The binder covered a patch of helix, strand and loop on a family 25 carbohydrate-binding domain from Bacillota. This surface mixed leucines and aromatic rings with small and polar residues.

Target sequence: MEIASQLGTESVGGTTKKKTSTKGTAKQSSLVGGVSVSPLPLTAGETLTVKYNGLLASSGADQVYLHAGFGHGSWREIRDIPMQNEKPGVWKATVPLDPKEDSRLNFCFKDRANNWDNNYGLNWSLEIHNGQVARF

Starting minibinder, 72 residues: NELAADVAAMSPEEKAKTLKYLRHLLRNWEEHLREFLERVGDGGFSFSELRQYVSRKMHIRSAREKIEILLQ

The predicted pose of the binder on its target:
Amino acid sequence: MEIASQLGTESVGGTTKKKTSTKGTAKQSSLVGGVSVSPLPLTAGETLTVKYNGLLASSGADQVYLHAGFGHGSWREIRDIPMQNEKPGVWKATVPLDPKEDSRLNFCFKDRANNWDNNYGLNWSLEIHNGQVARF
Amino acid sequence: NELAADVAAMSPEEKAKTLKYLRHLLRNWEEHLREFLERVGDGGFSFSELRQYVSRKMHIRSAREKIEILLQ
Repeated sequence: MEIASQLGTESVGGTTKKKTSTKGTAKQSSLVGGVSVSPLPLTAGETLTVKYNGLLASSGADQVYLHAGFGHGSWREIRDIPMQNEKPGVWKATVPLDPKEDSRLNFCFKDRANNWDNNYGLNWSLEIHNGQVARF
Repeated sequence: NELAADVAAMSPEEKAKTLKYLRHLLRNWEEHLREFLERVGDGGFSFSELRQYVSRKMHIRSAREKIEILLQ
């Protein structure tokens, strides 16, 4: 039972700012806190790349995990995905998105010592678009 | 108490590296808290600001406790 890891990460719902360029949303999107994602918008059935150079990375973490789940409020299917150190201070993970998912991807980061970067309690949360809605 | 078990398994070099990391993390958390308080000002917290303040304080306290364990 990981008591300390749960205490500081689920107290608030998350919102994020995304940087949107003119009609090119699949290229590069920087969010607050040293997070970038590609592609945006998120589409069910596709794979998202998350890069991170935020607080844990800039402080010198030697391992970062992407702590991610799905849902509009409570997080379902929570996973800790070990991130790959792409270069000093930059961490990367890929997240496959279930073709049936139609809620939100919610996430934050932790290191191997259970220090969290949860965007000061807000986390990051991105809408998942699902074009497989029935049209009858 | 999982950090205490991890510390017991660390070499002296690993302890020093972890301590250096935690001190950098704590410094960054403290700076971010100071910046947050400057933005809020002296007029008290909204509910959202109070929740963010508590989250920042909890993270700082956790980092300090981990440093204390490593310095034993």

Binder helix 2 lay mainly against target L55, L56 and S59 to A61, while helix 3 ran along target A113 to N115, N118 and Y120. Below, residues belong to the binder unless marked as the target's. All structures and binding effects were computed, and experiments would be needed to confirm them.

## Variant 1: L22T/R56Y/M58F

Predicted affinity decreased sharply with L22T/R56Y/M58F. In the starting design, R56 rested against target Y120, L22 grazed target N115, and M58 made no lasting contact. The variant could not be placed reliably. Disturbed packing at position 56 was plausible, but the three effects were not separable.

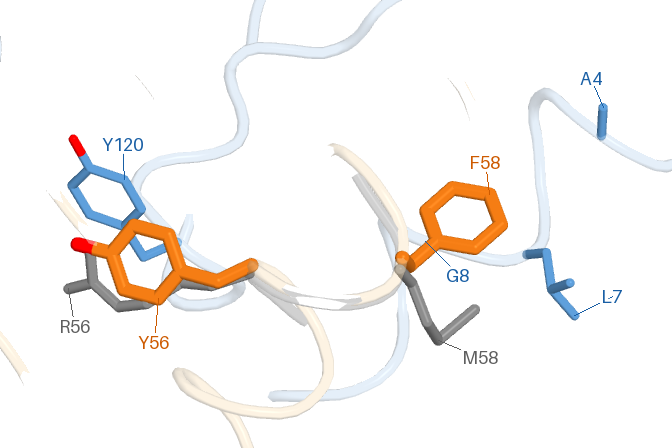
R56Y/M58F near target Y120, with old side chains gray, new ones orange and target residues blue. Only one of the repeated predictions is pictured each time, with dashes for its possible hydrogen bonds; the text counts only contacts that most of the models share.

## Variant 2: L25I/K66H

L25I/K66H was predicted to be very harmful. L25 had nestled among target L55, L56, S59 and N115, while K66 hydrogen-bonded to target N115 and the backbone of target A113 and N114. No dependable pose emerged. Isoleucine branches closer to the backbone and histidine lacks lysine's reach, so either could have spoiled the fit.

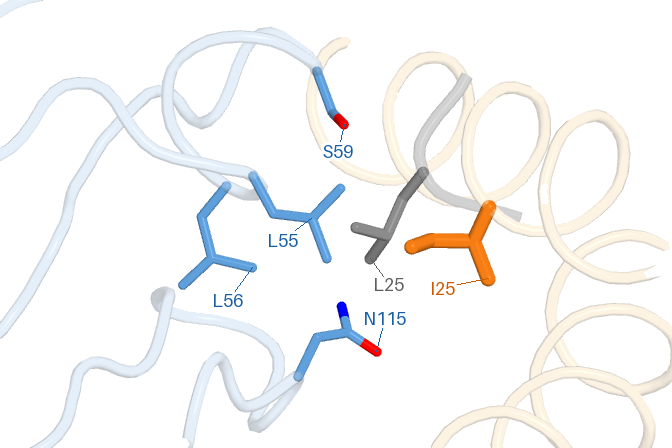
L25I among target L55, L56, S59 and N115.

## Variant 3: W29V

W29V gave a much lower predicted affinity. The tryptophan, on helix 2, had touched target L55 and Y120, and with valine the binding mode was uncertain. A short, branched side chain may have reached the target poorly or weakened the helix.

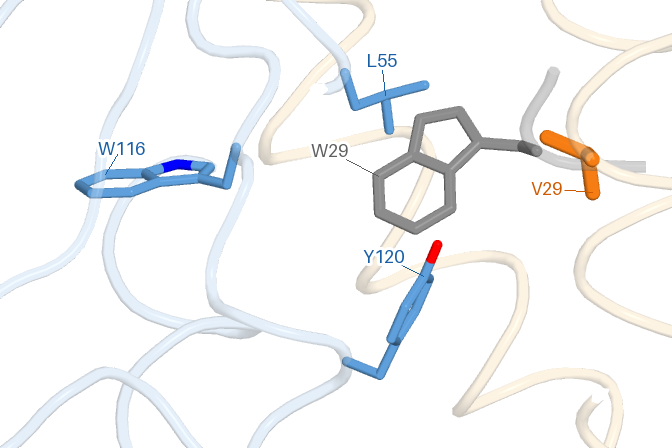
W29V beside target L55, W116 and Y120.

## Variant 4: E2R/H24W/N28E

The predicted effect of E2R/H24W/N28E was strongly negative, with no convincing complex. E2 had no regular partner, H24 leaned on target S59, and N28 hydrogen-bonded to that serine while touching target L55. Replacing an amide with a carboxylate removes a hydrogen-bond donor, which may have mattered, as may the bulk of tryptophan.

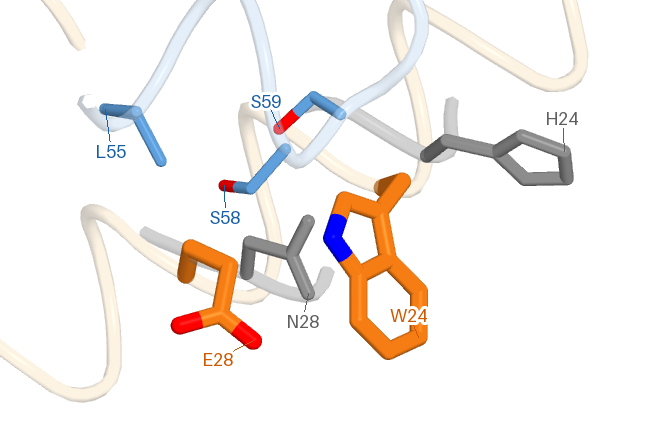
H24W/N28E near target L55, S58 and S59.

## Variant 5: L25F/M58V/K66H

L25F/M58V/K66H was predicted to destabilize the complex greatly, and the binder's position became unclear. M58 had contributed no steady contact, so the likelier causes were crowding by phenylalanine near target L55 and L56, or loss of the K66 hydrogen bonds.

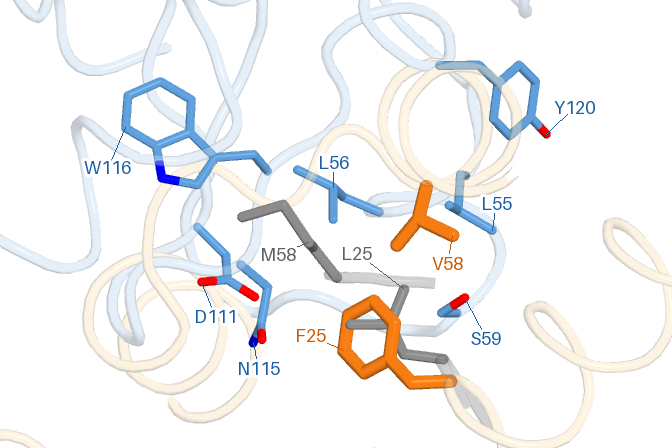
L25F/M58V with target L55, L56, S59, N115 and Y120.

## Variant 6: E2P/K17Q/L22P

With E2P/K17Q/L22P, predicted affinity was far lower and no reliable pose remained. K17 and L22 had only brushed target D62 and N115, respectively, so little direct contact was at stake. Proline lacks a backbone amide hydrogen and, at position 22, probably distorted helix 2.

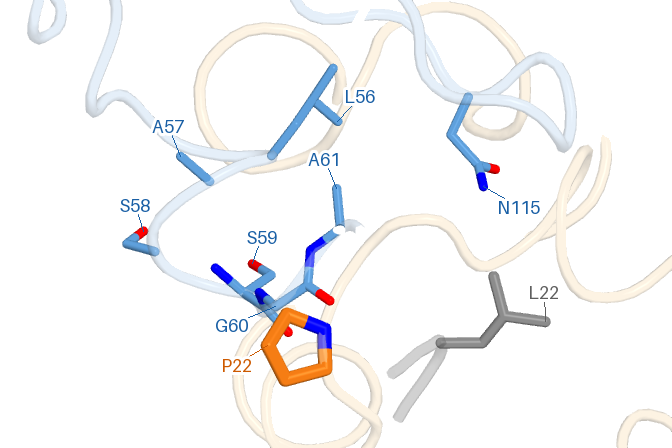
L22P near target L56 to A61 and N115.

## Variant 7: K17R/K66R

K17R/K66R decreased predicted affinity. R66 kept the hydrogen bonds to the backbone of target A113 and N114 but lost the one to target N115, and R17 gave up a faint contact with target D62. Both charges were conserved, suggesting that side-chain geometry mattered.

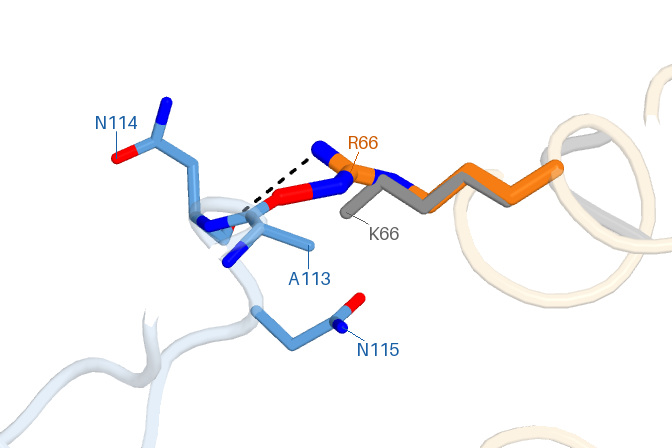
K66R beside target A113, N114 and N115.

## Variant 8: Y21F

Y21F was predicted to be harmful, leaving the starting design as the running best. Y21 had lain across target S59, G60, A61 and D111 and hydrogen-bonded to the aspartate. Removing just the hydroxyl left the pose uncertain, which suggested that this bond helped position helix 2.

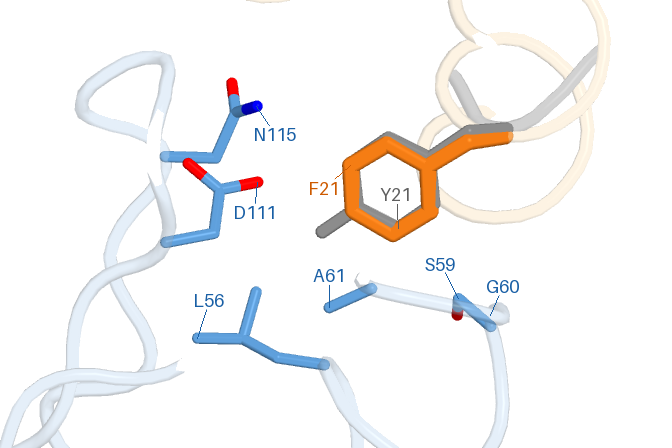
Y21F next to target S59, G60, A61 and D111.

## Variant 9: S55N/A63L

Predicted affinity increased with S55N/A63L, which became the running best. On helix 3, N55 retained serine's contact with target Y120, reached target G121 and hydrogen-bonded to target N118. L63 only skimmed target N115, and H59 gained packing against target W116. The longer reach of the amide was a plausible cause, although neither substitution was tested alone.

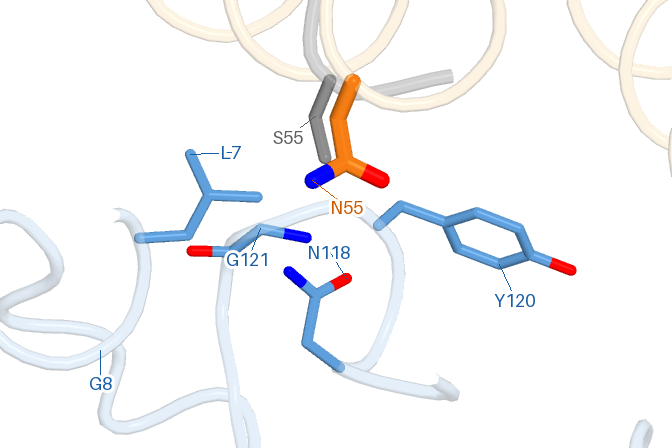
S55N beside target N118, Y120 and G121.

## Variant 10: H32Y

H32Y had a large negative predicted effect relative to the new running best. The histidine, on helix 2, had both touched and hydrogen-bonded to target Y120. Tyrosine lay against target L55 and Y120 without that bond, so the larger ring apparently could not compensate for the polar interaction.

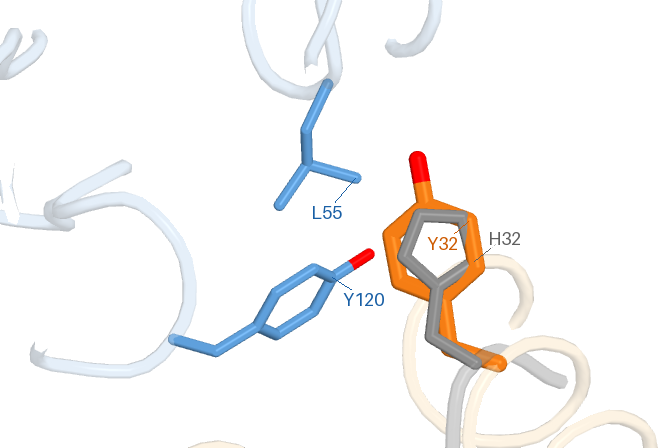
H32Y with target L55 and Y120.

## Variant 11: H24T/L25S

Predicted affinity was much lower for H24T/L25S, which had no well-defined placement. In the running best, H24 contacted target S59 and hydrogen-bonded to its backbone. Threonine may have been too short for that bond, and serine too small and polar to replace L25 against the target's leucines.

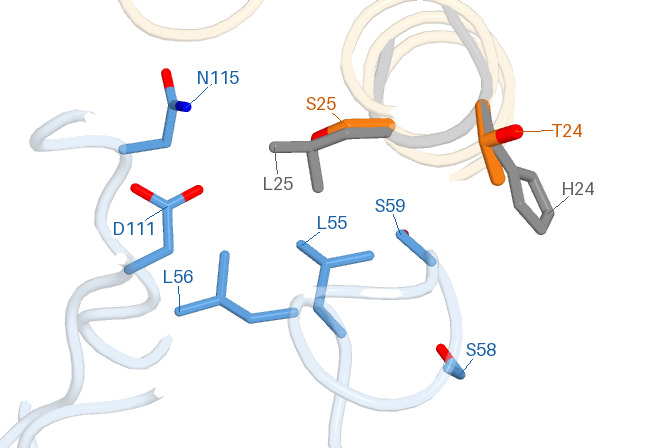
H24T/L25S near target L55, L56, S59 and N115.

## Variant 12: Y21M/W29L

Y21M/W29L was predicted to destabilize the complex severely. M21 still covered target S59 to A61 but no longer engaged target D111, while L29 kept both of tryptophan's partners. The binder shifted, losing the H24 bond to the backbone of target S59 and the N28 contact with target L55. This agreed with a positioning role for Y21, though W29L may have contributed.

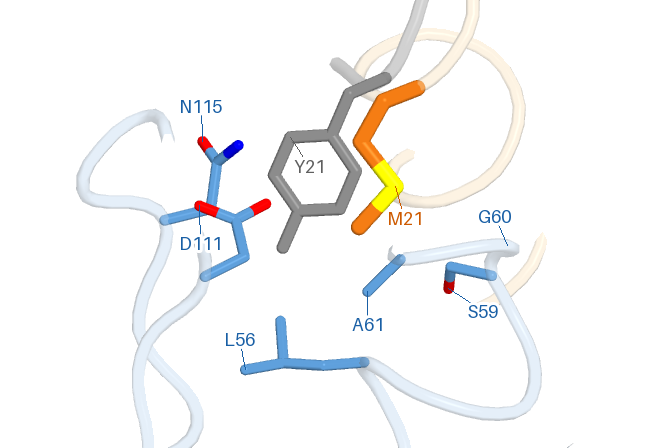
Y21M next to target S59, G60, A61 and D111.

## Variant 13: W29Q

W29Q increased predicted affinity and was carried forward. Glutamine stayed against target L55 but relinquished target Y120. Elsewhere, N55 gained a hydrogen bond to the backbone of target G121, and N28 lost contact with target L55. An aromatic ring was thus dispensable. Unlike valine or leucine, glutamine combines a slender stem with a polar tip, which may have suited this mixed surface.

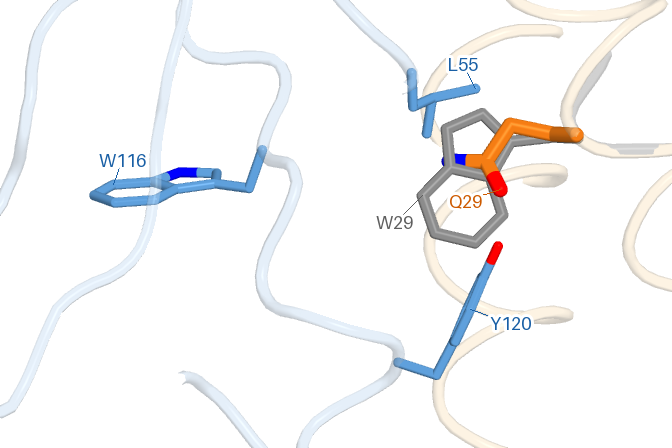
W29Q beside target L55, W116 and Y120.

## Variant 14: L3F/H24R

L3F/H24R was predicted to be helpful, and both substitutions joined the running best. F3 gave helix 1 a contact with target A113 that leucine had lacked. R24 preserved the packing against target S59 and hydrogen-bonded to the backbone of target S58. Either larger side chain could have accounted for the gain.

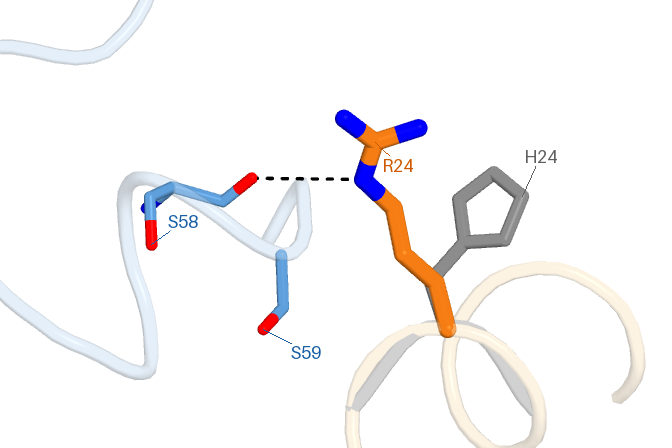
H24R with target S58 and S59.

## Variant 15: L25K

L25K alone caused a steep decrease in predicted affinity and left no credible pose. Leucine had been enclosed by target L55, L56, S59 and N115. Lysine there would probably have buried a charge against partly nonpolar surface.

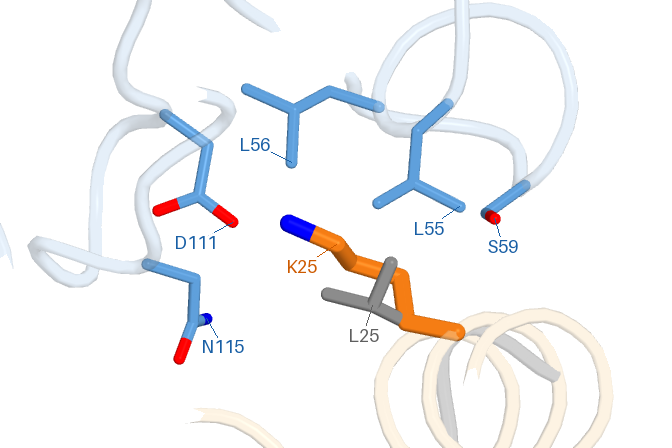
L25K among target L55, L56, S59 and N115.

## Variant 16: Y21E/L63R

For Y21E/L63R, the predicted effect was strongly negative and the binding mode unresolved. Glutamate removed the ring that covered target S59 to A61 and may have repelled target D111. L63 had only grazed target N115, making its replacement the less likely cause.

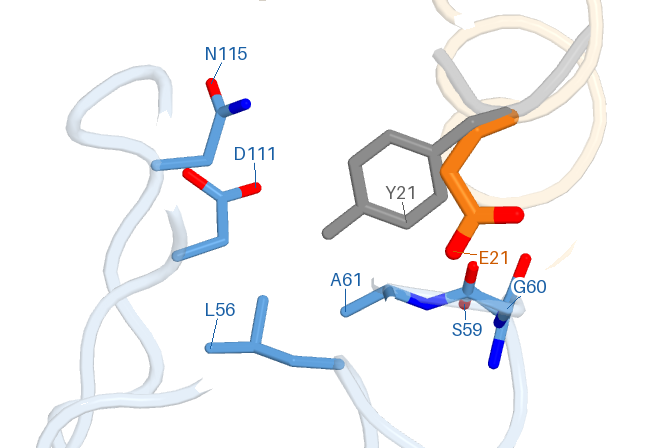
Y21E next to target S59, G60, A61 and D111.

## Variant 17: N28S/K66Y

N28S/K66Y was predicted to be highly harmful and yielded no trustworthy placement. N28 had hydrogen-bonded to target S59, and K66 to target A113, N114 and N115. Serine may have fallen short of its partner, and a rigid, neutral tyrosine was unlikely to reproduce the bonds of lysine's ammonium group.

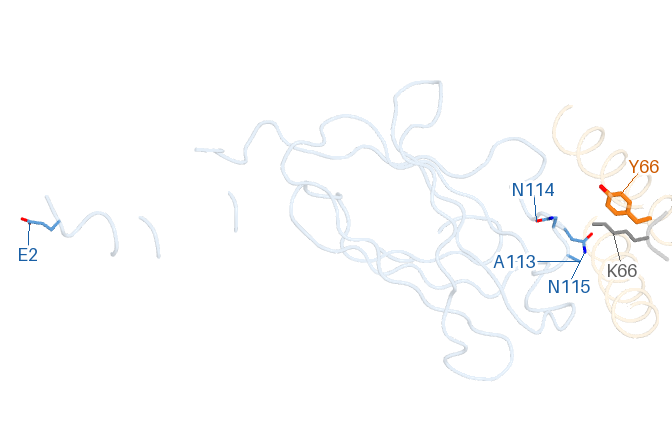
K66Y beside target A113, N114 and N115.

## Variant 18: Q52S/M58Q/L63T

Q52S/M58Q/L63T was predicted to stabilize the complex and was retained. Q52 had rested on target Y120 and L122, whereas S52 scarcely reached the tyrosine. Q58 stayed off the interface, and T63 remained at the fringe of target N115. K66 gained packing against that asparagine, but the hydrogen bonds from N55 to target G121 and from H59 to target N118 disappeared. These contacts did not readily explain the improvement.

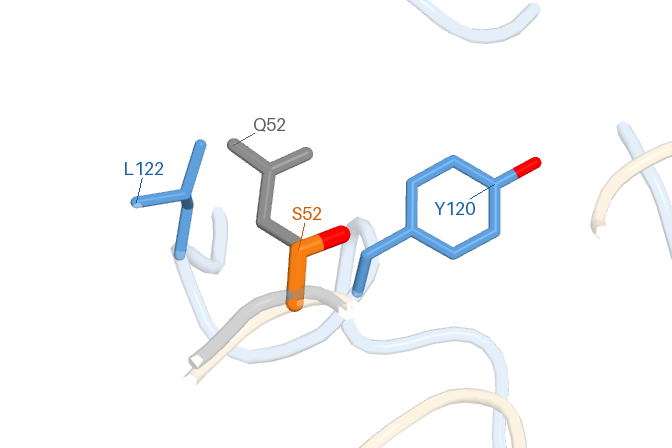
Q52S near target Y120 and L122.

## The best design

Variant 18 was the best overall, with far higher predicted affinity than the start and a confidently modelled interface. It differed from the start by L3F/H24R/W29Q/Q52S/S55N/M58Q/A63T.

Final sequence: NEFAADVAAMSPEEKAKTLKYLRRLLRNQEEHLREFLERVGDGGFSFSELRSYVNRKQHIRSTREKIEILLQ

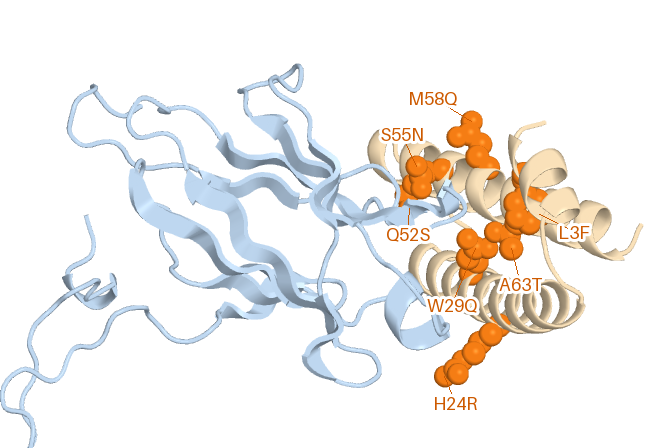
The final complex, with the target pale blue, the binder pale orange and side chains that differ from the start as orange spheres.

## What the target wanted from a binder

On helix 2, the predictions favored tyrosine at 21 to bond with target D111, leucine at 25 against target L55, S59 and N115, and histidine at 32 to bond with target Y120. At 29, they preferred glutamine to tryptophan or valine. Single substitutions supported each choice.

With support only from combined substitutions, they also favored lysine at 66 for target A113 to N115, arginine at 24 and asparagine at 28 for target S58 and S59, and phenylalanine at 3 for target A113. N55 and R56 covered target Y120, while H59, never varied, met target W116. Neutral polar residues were acceptable at the peripheral positions 52, 58 and 63.

The predictions argued against removing the Y21 hydroxyl, putting lysine at 25, valine at 29 or tyrosine at 32 and, less directly, against replacing K66 or placing proline within helix 2.